Side-chain replacements in a minibinder against a pinta-like retinol-binding protein

Target, retinol-binding protein pinta-like from Chrysomelidae (possibly one domain of it): MSEKYIFELGAEAEEYAKENLNETEETREKALNEIHAWLTEEKTNLNARLEPRYILPFLRQSKFNIEEAKTKIINYYNLRRDNAKWFTDRDPTNPELAEIIKVGVFIPLRKLYKNQVVFLIRTAAHDPKKHSQENVFKVDHMILDIAALFEFEMAHIYGAISIFDMNGVTAYHAKQLTPGIVKRSVTAWGNYHTTSKNYDFINSPTYLNVILNIFKSFMSEKMKRCTRVHTKGIESLHQIVNKEILPEEYGGNDGKLEDLINYWYEKLVNKRDWLLEDEKYRAD

Starting minibinder, 87 residues: SEDEEIAAFSKDEAEALVEWNFQHLEYLIEEKKKQPKGSKRGKIIIKFMIQLVALIEKTLLIQGIYDKYKDKYNELRDQVIELIKKS

A model of the two together, with the target as the first chain:
Amino acid sequence: MSEKYIFELGAEAEEYAKENLNETEETREKALNEIHAWLTEEKTNLNARLEPRYILPFLRQSKFNIEEAKTKIINYYNLRRDNAKWFTDRDPTNPELAEIIKVGVFIPLRKLYKNQVVFLIRTAAHDPKKHSQENVFKVDHMILDIAALFEFEMAHIYGAISIFDMNGVTAYHAKQLTPGIVKRSVTAWGNYHTTSKNYDFINSPTYLNVILNIFKSFMSEKMKRCTRVHTKGIESLHQIVNKEILPEEYGGNDGKLEDLINYWYEKLVNKRDWLLEDEKYRAD
Amino acid sequence: SEDEEIAAFSKDEAEALVEWNFQHLEYLIEEKKKQPKGSKRGKIIIKFMIQLVALIEKTLLIQGIYDKYKDKYNELRDQVIELIKKS
Repeated sequence: MSEKYIFELGAEAEEYAKENLNETEETREKALNEIHAWLTEEKTNLNARLEPRYILPFLRQSKFNIEEAKTKIINYYNLRRDNAKWFTDRDPTNPELAEIIKVGVFIPLRKLYKNQVVFLIRTAAHDPKKHSQENVFKVDHMILDIAALFEFEMAHIYGAISIFDMNGVTAYHAKQLTPGIVKRSVTAWGNYHTTSKNYDFINSPTYLNVILNIFKSFMSEKMKRCTRVHTKGIESLHQIVNKEILPEEYGGNDGKLEDLINYWYEKLVNKRDWLLEDEKYRAD
Repeated sequence: SEDEEIAAFSKDEAEALVEWNFQHLEYLIEEKKKQPKGSKRGKIIIKFMIQLVALIEKTLLIQGIYDKYKDKYNELRDQVIELIKKS
């Protein structure tokens, strides 16, 4: 039997979920019990988490189609197996990881835009000669997991917006993006517990256009239609989201960028035990 | 402009860019070999290979590093031409 879930996101979100995701109290309870039984009784080799927090994202992505949700869950736990370096040793107090966190490679905004969570990804924030792309992605997934699973359940109802700030990307940053890493990254974007409805690249120099198109070649047709590349920066960003939810460095009112980075660093430290235990939930 | 962006690189950065583009071109060549004749994905891969060949050549010429990379560049370009002929 699945644990009891209580929908606490408000009447607007509940109506949205009903109208757009086929989520009602009855369909949710039935689906959670069915997926729980499948994960425990059918020997799936997934080593999956059983709590509603970890199952509902996939049911919501599938609009409560059970067979589609099972496929998404399988793909997610296989992704964790195939990219173990991103999901092992996720200690935010490790000095190397803490350094990457503190340069601000991945920053969930603290306020929603049209009920969507907004991720600001600063592609050039790390030092490509010191920080491996694998450790940057590890930090990205640490922050994404804590933000989406514990802070912003709305991301699983309304989706997310991912904004890649390419300002300052050098050839050395670009060189870290081998074909294998690019393919794995796009696979992760399409098979995670939290997915974006929009992927926006801002401040993108023109010499990167060919490589960004190669990124798009690994995407589904749906994902390609949701991906936009902009050569302008702040002007494009303010057309994508309400600027007031951005930190001051991006023309907004949500404090300094450093404050937002420290907010998420503290969240990660508070969830250190969860992050370290989470390592075991990968398919065999 | 793309030419101005490339001209602004240091020589070491331009070489890193070329080597990175070689990695992606090599990958696309192998992916194209897996495609059925006339496939939609095969046509998309051909488009990207042509764009990468053009970007690599432009970078080599603008940065004055063509002689260093000409053998690798010519080898990969010739493979792309052959794959286009077979498509």

The site spans two mostly helical stretches of the target. One, including Tyr172, Lys175 and Pro179, faces binder helix 2. The other, including Tyr207, Val210, Ile214 and Phe218, meets binder helices 1, 2 and 3.

All structures and outcomes here come from computation, not from experiment. Each variant is made from, and compared with, the best design so far, called the baseline.

1. Binder Trp20, in helix 2, hydrogen-bonds to the target backbone at Ala174 and Leu177 and lies against Ala174, Lys175, Leu208 and Ile211. Is W20Y a gain or a loss for binding? Prediction: Seemingly a loss. Tyrosine gives up both hydrogen bonds and the Leu208 contact, suggesting that the larger indole fits better between the two stretches.

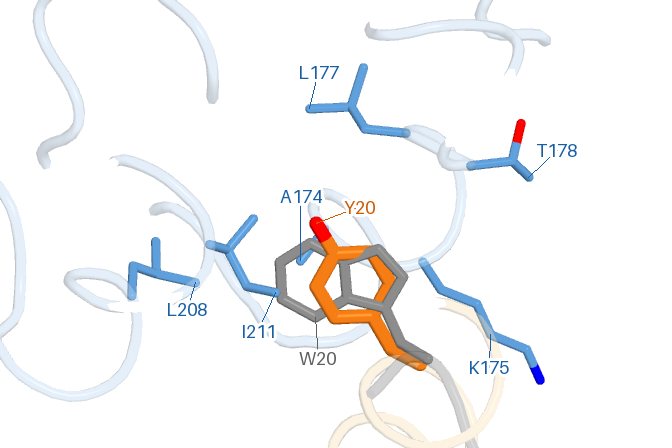
W20Y beside target Ala174, Leu177 and Ile211, with the old side chain gray, the new one orange and target residues blue. Each close-up shows one of several predicted models, with close polar atoms joined by dashes; the discussion ignores those that don't recur across predictions.

2. Binder Phe48, in helix 3, rests on target Asn213, Ile214 and Ser217. Does F48L improve binding? Prediction: Yes, and it becomes the baseline. Leucine keeps the first two contacts, and binder Gln51 gains a hydrogen bond to target Asn213, although binder Leu52 leaves Ile214. The smaller side chain may let the helix settle more favorably.

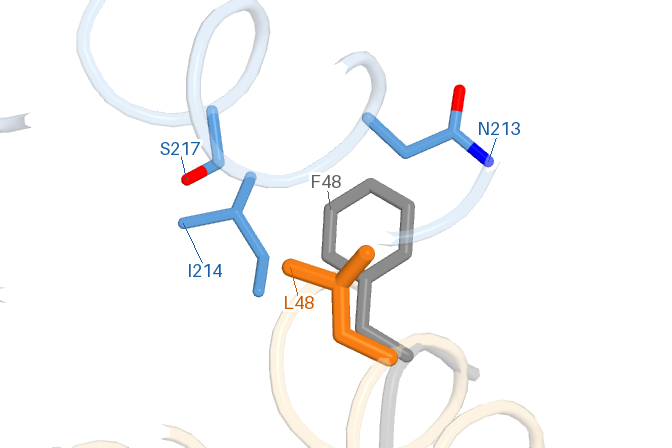
F48L with target Asn213, Ile214 and Ser217.

3. Binder Glu2, in helix 1, touches target Tyr207 and hydrogen-bonds through its backbone to Thr206. Is E2Y an improvement on the baseline? Prediction: No, roughly equal. Both contacts persist, and binder Leu55 picks up target Val210. A backbone bond probably depends little on the side chain.

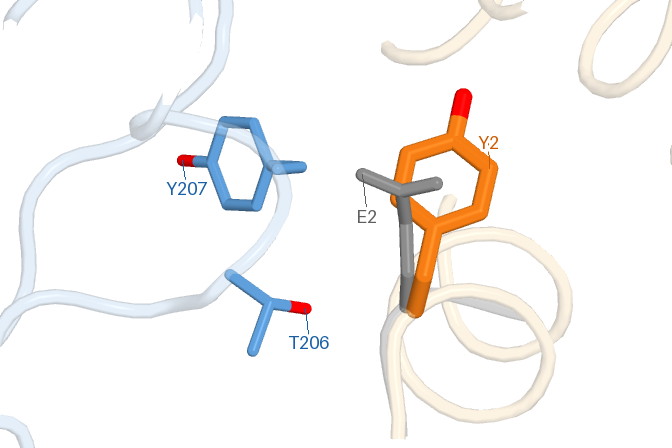
E2Y with target Thr206 and Tyr207.

4. Binder Glu13, in helix 2, lies against target Tyr172. Briefly, what does E13M do to binding? Prediction: Impairs it. Methionine adds contacts with target Thr170 and Ala171 and a backbone hydrogen bond to Tyr172, while binder His24 loses target Val182. Glutamate's charge may be worth more here than extra packing.

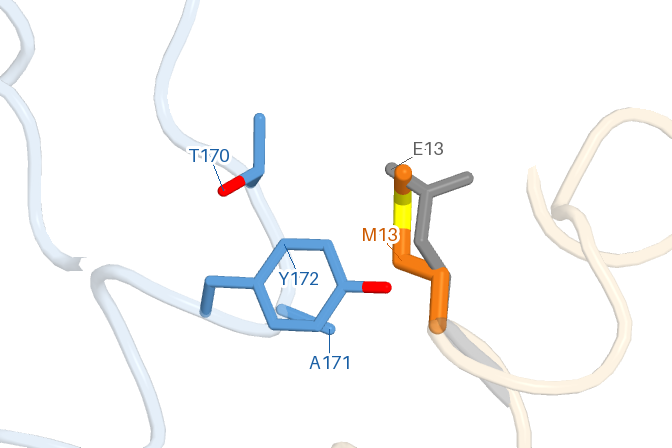
E13M with target Thr170, Ala171 and Tyr172.

5. Binder Arg41, in helix 3, hydrogen-bonds to the backbone of target Ser217. Would I regret ordering R41T? Prediction: Probably; modelled binding gets worse. Threonine makes no lasting target contact, binder His24 leaves target Val182, and binder Gln51 loses its bond to target Asn213. A short, beta-branched residue may sit poorly in this helix.

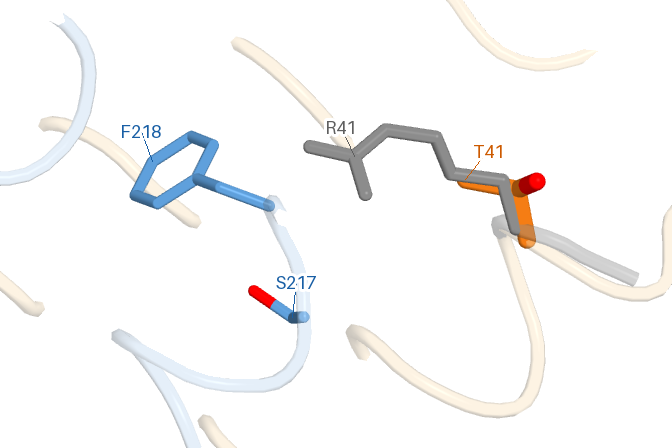
R41T with target Ser217 and Phe218.

6. Binder Glu13 still rests on target Tyr172. Would E13L give a stronger or weaker binder? Prediction: Much weaker. Leucine touches target Ala171 instead. Binder Leu55 gains target Val210, but binder Glu5 and His24 lose their packing with target Tyr207 and Val182. A hydrophobic residue here seems to unsettle the wider interface.

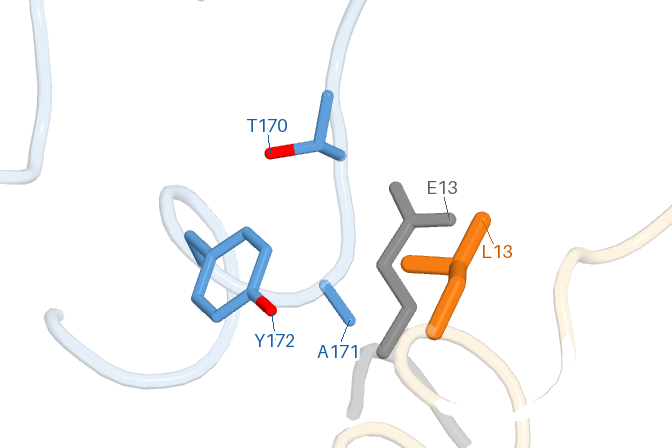
E13L with target Thr170, Ala171 and Tyr172.

7. Binder Ala16, in helix 2, touches target Tyr172. Is A16K a gain or a loss for binding? Prediction: Seemingly neither; a wash. Lysine also reaches target Lys175 and binder Asp12 bonds to Tyr172, while binder His24 leaves target Val182. There appears to be room for a long side chain.

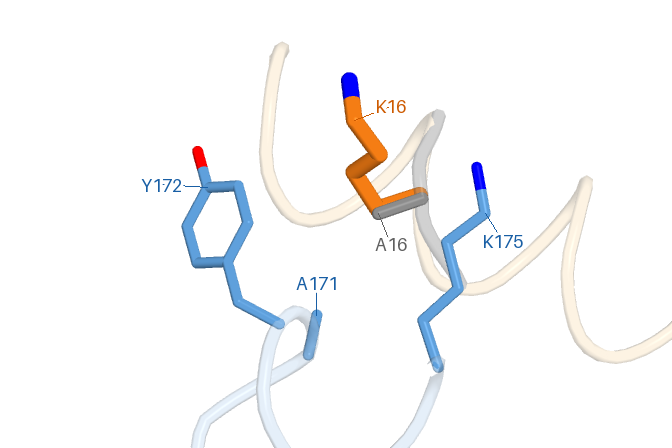
A16K with target Ala171, Tyr172 and Lys175.

8. Binder Ala16 remains against target Tyr172. Does A16E improve binding? Prediction: No; it is neither better nor worse. Glutamate keeps that contact and forms a salt bridge with target Lys175. Opposite charges fare alike, perhaps because water screens them here.

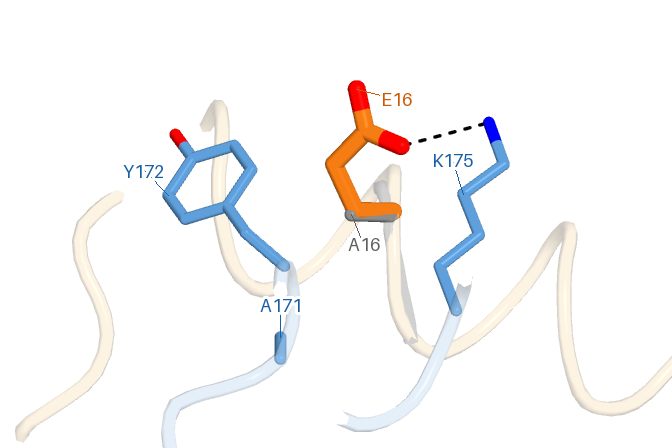
A16E with target Ala171, Tyr172 and Lys175.

9. Binder Leu52, in helix 3, sits against target Val210. Is L52V an advance on the baseline? Prediction: No, roughly equal. Valine keeps the contact and binder Leu55 joins it, while binder His24 loses target Val182. A smaller hydrophobic residue apparently suffices.

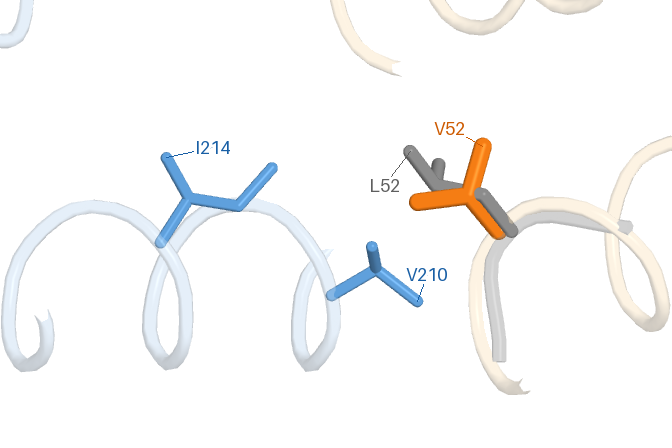
L52V with target Val210 and Ile214.

10. Binder Leu55, in helix 3, only grazes target Tyr207 and Val210. In short, how does L55Q affect binding? Prediction: Improves it, making F48L+L55Q the baseline. Glutamine hydrogen-bonds to the backbone of Tyr207, which leucine's side chain cannot do, and this likely explains the gain. Elsewhere, binder Ala16 gains target Ala171, binder Glu2 trades its bond to target Thr206 for packing, and binder His24 leaves target Val182.

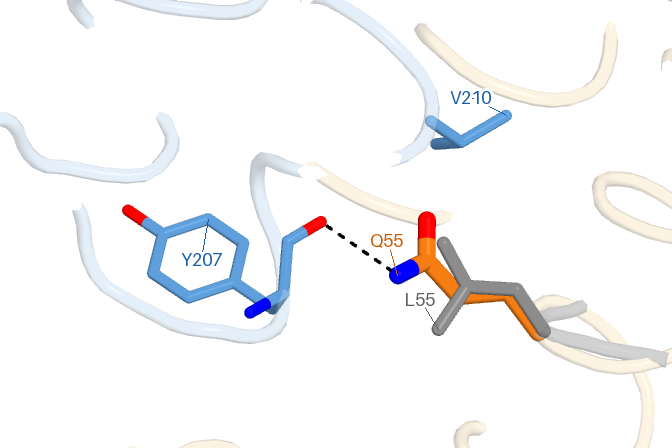
L55Q with target Tyr207 and Val210.

11. Binder Asp12, in helix 2, now touches and hydrogen-bonds to target Tyr172. Is D12V a replacement I would regret? Prediction: Probably; computed binding worsens. Valine keeps the contact without the bond, and binder Phe9 loses target Ala171. The tyrosine seems to prefer a polar partner here.

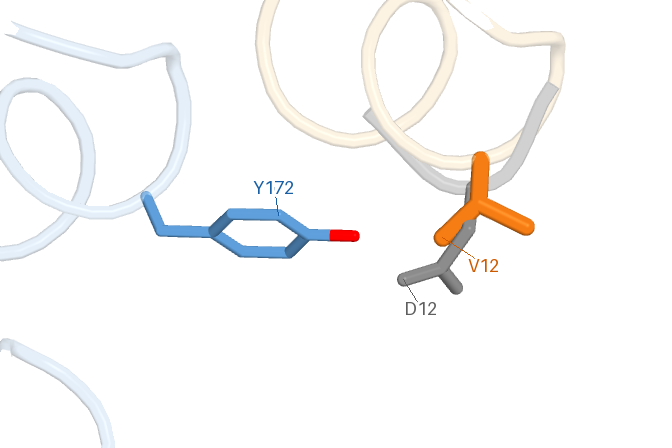
D12V with target Tyr172.

12. Binder Leu17, in helix 2, lies against target Tyr207. Would L17K make binding stronger or weaker? Prediction: Far weaker. Lysine still touches Tyr207, but binder Trp20 loses its bond to the backbone of target Leu177. Burying a charge in nonpolar surroundings is the likely cost.

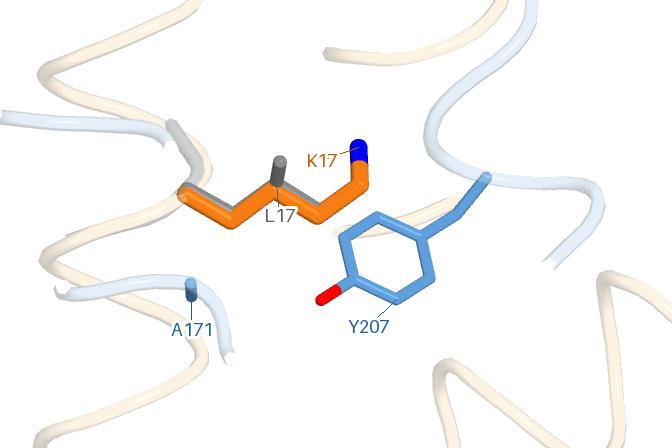
L17K with target Ala171 and Tyr207.

13. Binder Leu28, in helix 2, has no consistent target contact in this baseline. Is L28F a gain or a loss for binding? Prediction: Seemingly a gain, and F48L+L55Q+L28F becomes the baseline. Phenylalanine reaches target Ile214 and Phe218, though binder Phe9 loses target Ala171. The ring probably fills a hydrophobic gap that leucine leaves open.

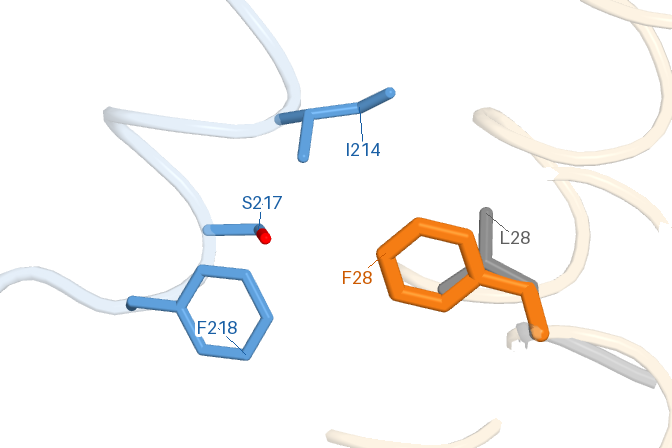
L28F with target Ile214, Ser217 and Phe218.

14. Binder Arg41 still bonds to the backbone of target Ser217. Does R41E improve binding? Prediction: No, nor does it worsen it. Glutamate finds no stable target partner, so arginine's bond appears dispensable. Glutamate suits helices better than threonine, which may explain their different outcomes, although the baselines also differ.

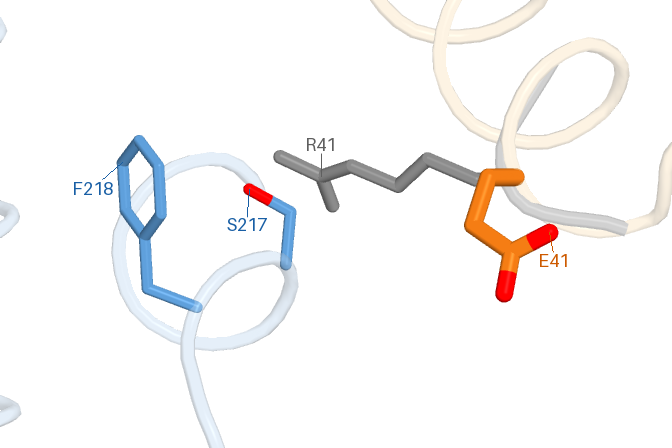
R41E with target Ser217 and Phe218.

15. Binder Phe9, in the loop after helix 1, rests on target Tyr207. Is F9Y an improvement on the baseline? Prediction: No, a step backward. Tyrosine keeps the contact, but binder Glu13 loses its packing and hydrogen bond with target Ala171. The added hydroxyl may crowd that corner.

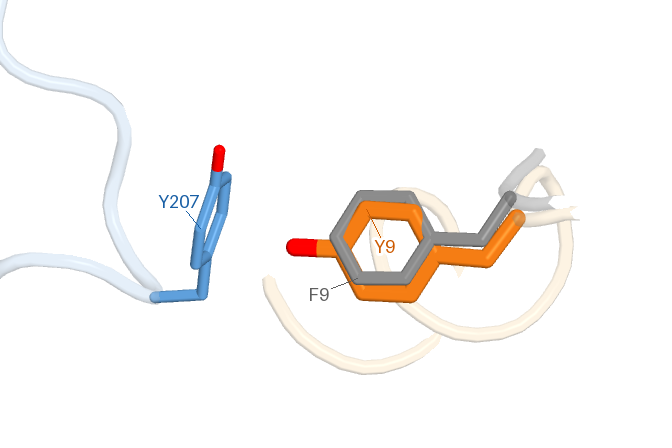
F9Y with target Tyr207.

16. Binder Glu13 now touches target Ala171 and Tyr172, with a backbone-mediated hydrogen bond to each. Briefly, what does E13Y do to binding? Prediction: Impairs it. Tyrosine loses the Tyr172 bond but adds contacts with target Thr170 and Tyr207, hydrogen-bonding to the latter. These contacts do not readily explain the decline, but all three replacements here remove a negative charge.

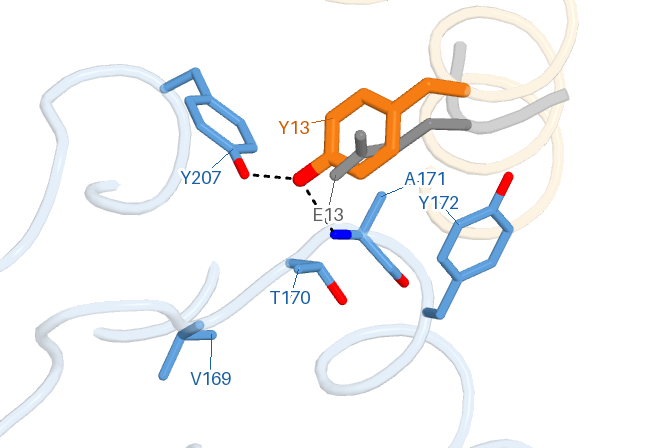
E13Y with target Thr170, Ala171, Tyr172 and Tyr207.

17. Binder Arg41 retains its bond to the backbone of target Ser217. Would I regret ordering R41W? Prediction: Not really; expected binding is about unchanged. Tryptophan trades the bond for packing against target Ser217 and Phe218, suggesting a position that tolerates varied chemistry.

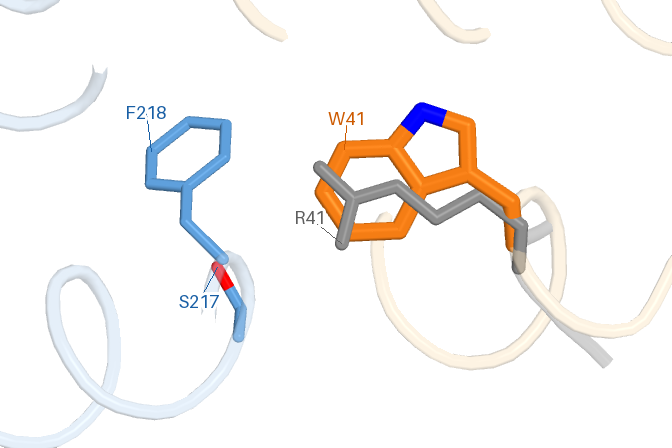
R41W with target Ser217 and Phe218.

The best design overall is F48L+L55Q+L28F. Its interface is modelled with confidence, and it is predicted to bind far better than the start.

Final sequence: SEDEEIAAFSKDEAEALVEWNFQHLEYFIEEKKKQPKGSKRGKIIIKLMIQLVAQIEKTLLIQGIYDKYKDKYNELRDQVIELIKKS

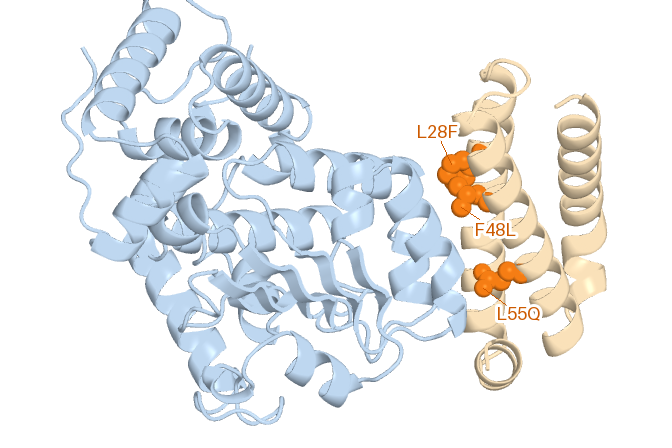
The final complex, with the target pale blue, the binder pale orange and the side chains that differ from the start as orange spheres.

The predictions favor a binder with well-fitted hydrophobic side chains: tryptophan at 20 between the target's two stretches, phenylalanine at 9 and leucine at 17 against target Tyr207, and phenylalanine at 28 against target Ile214 and Phe218. Bigger is not always better, since leucine outperforms phenylalanine at 48.

Around these they favor polar binder residues: aspartate at 12 and glutamate at 13 near target Tyr172, and glutamine at 55 for the backbone of target Tyr207. Binder Glu5, Glu19 and His24 also make polar contacts, but no variant tests them. Binder positions 2, 16 and 52 tolerate the replacements tried, and 41 accepts glutamate or tryptophan.

Above all, the predictions disfavor lysine at 17 and leucine at 13. They also argue against methionine or tyrosine at 13, tyrosine at 9 or 20, valine at 12 and threonine at 41.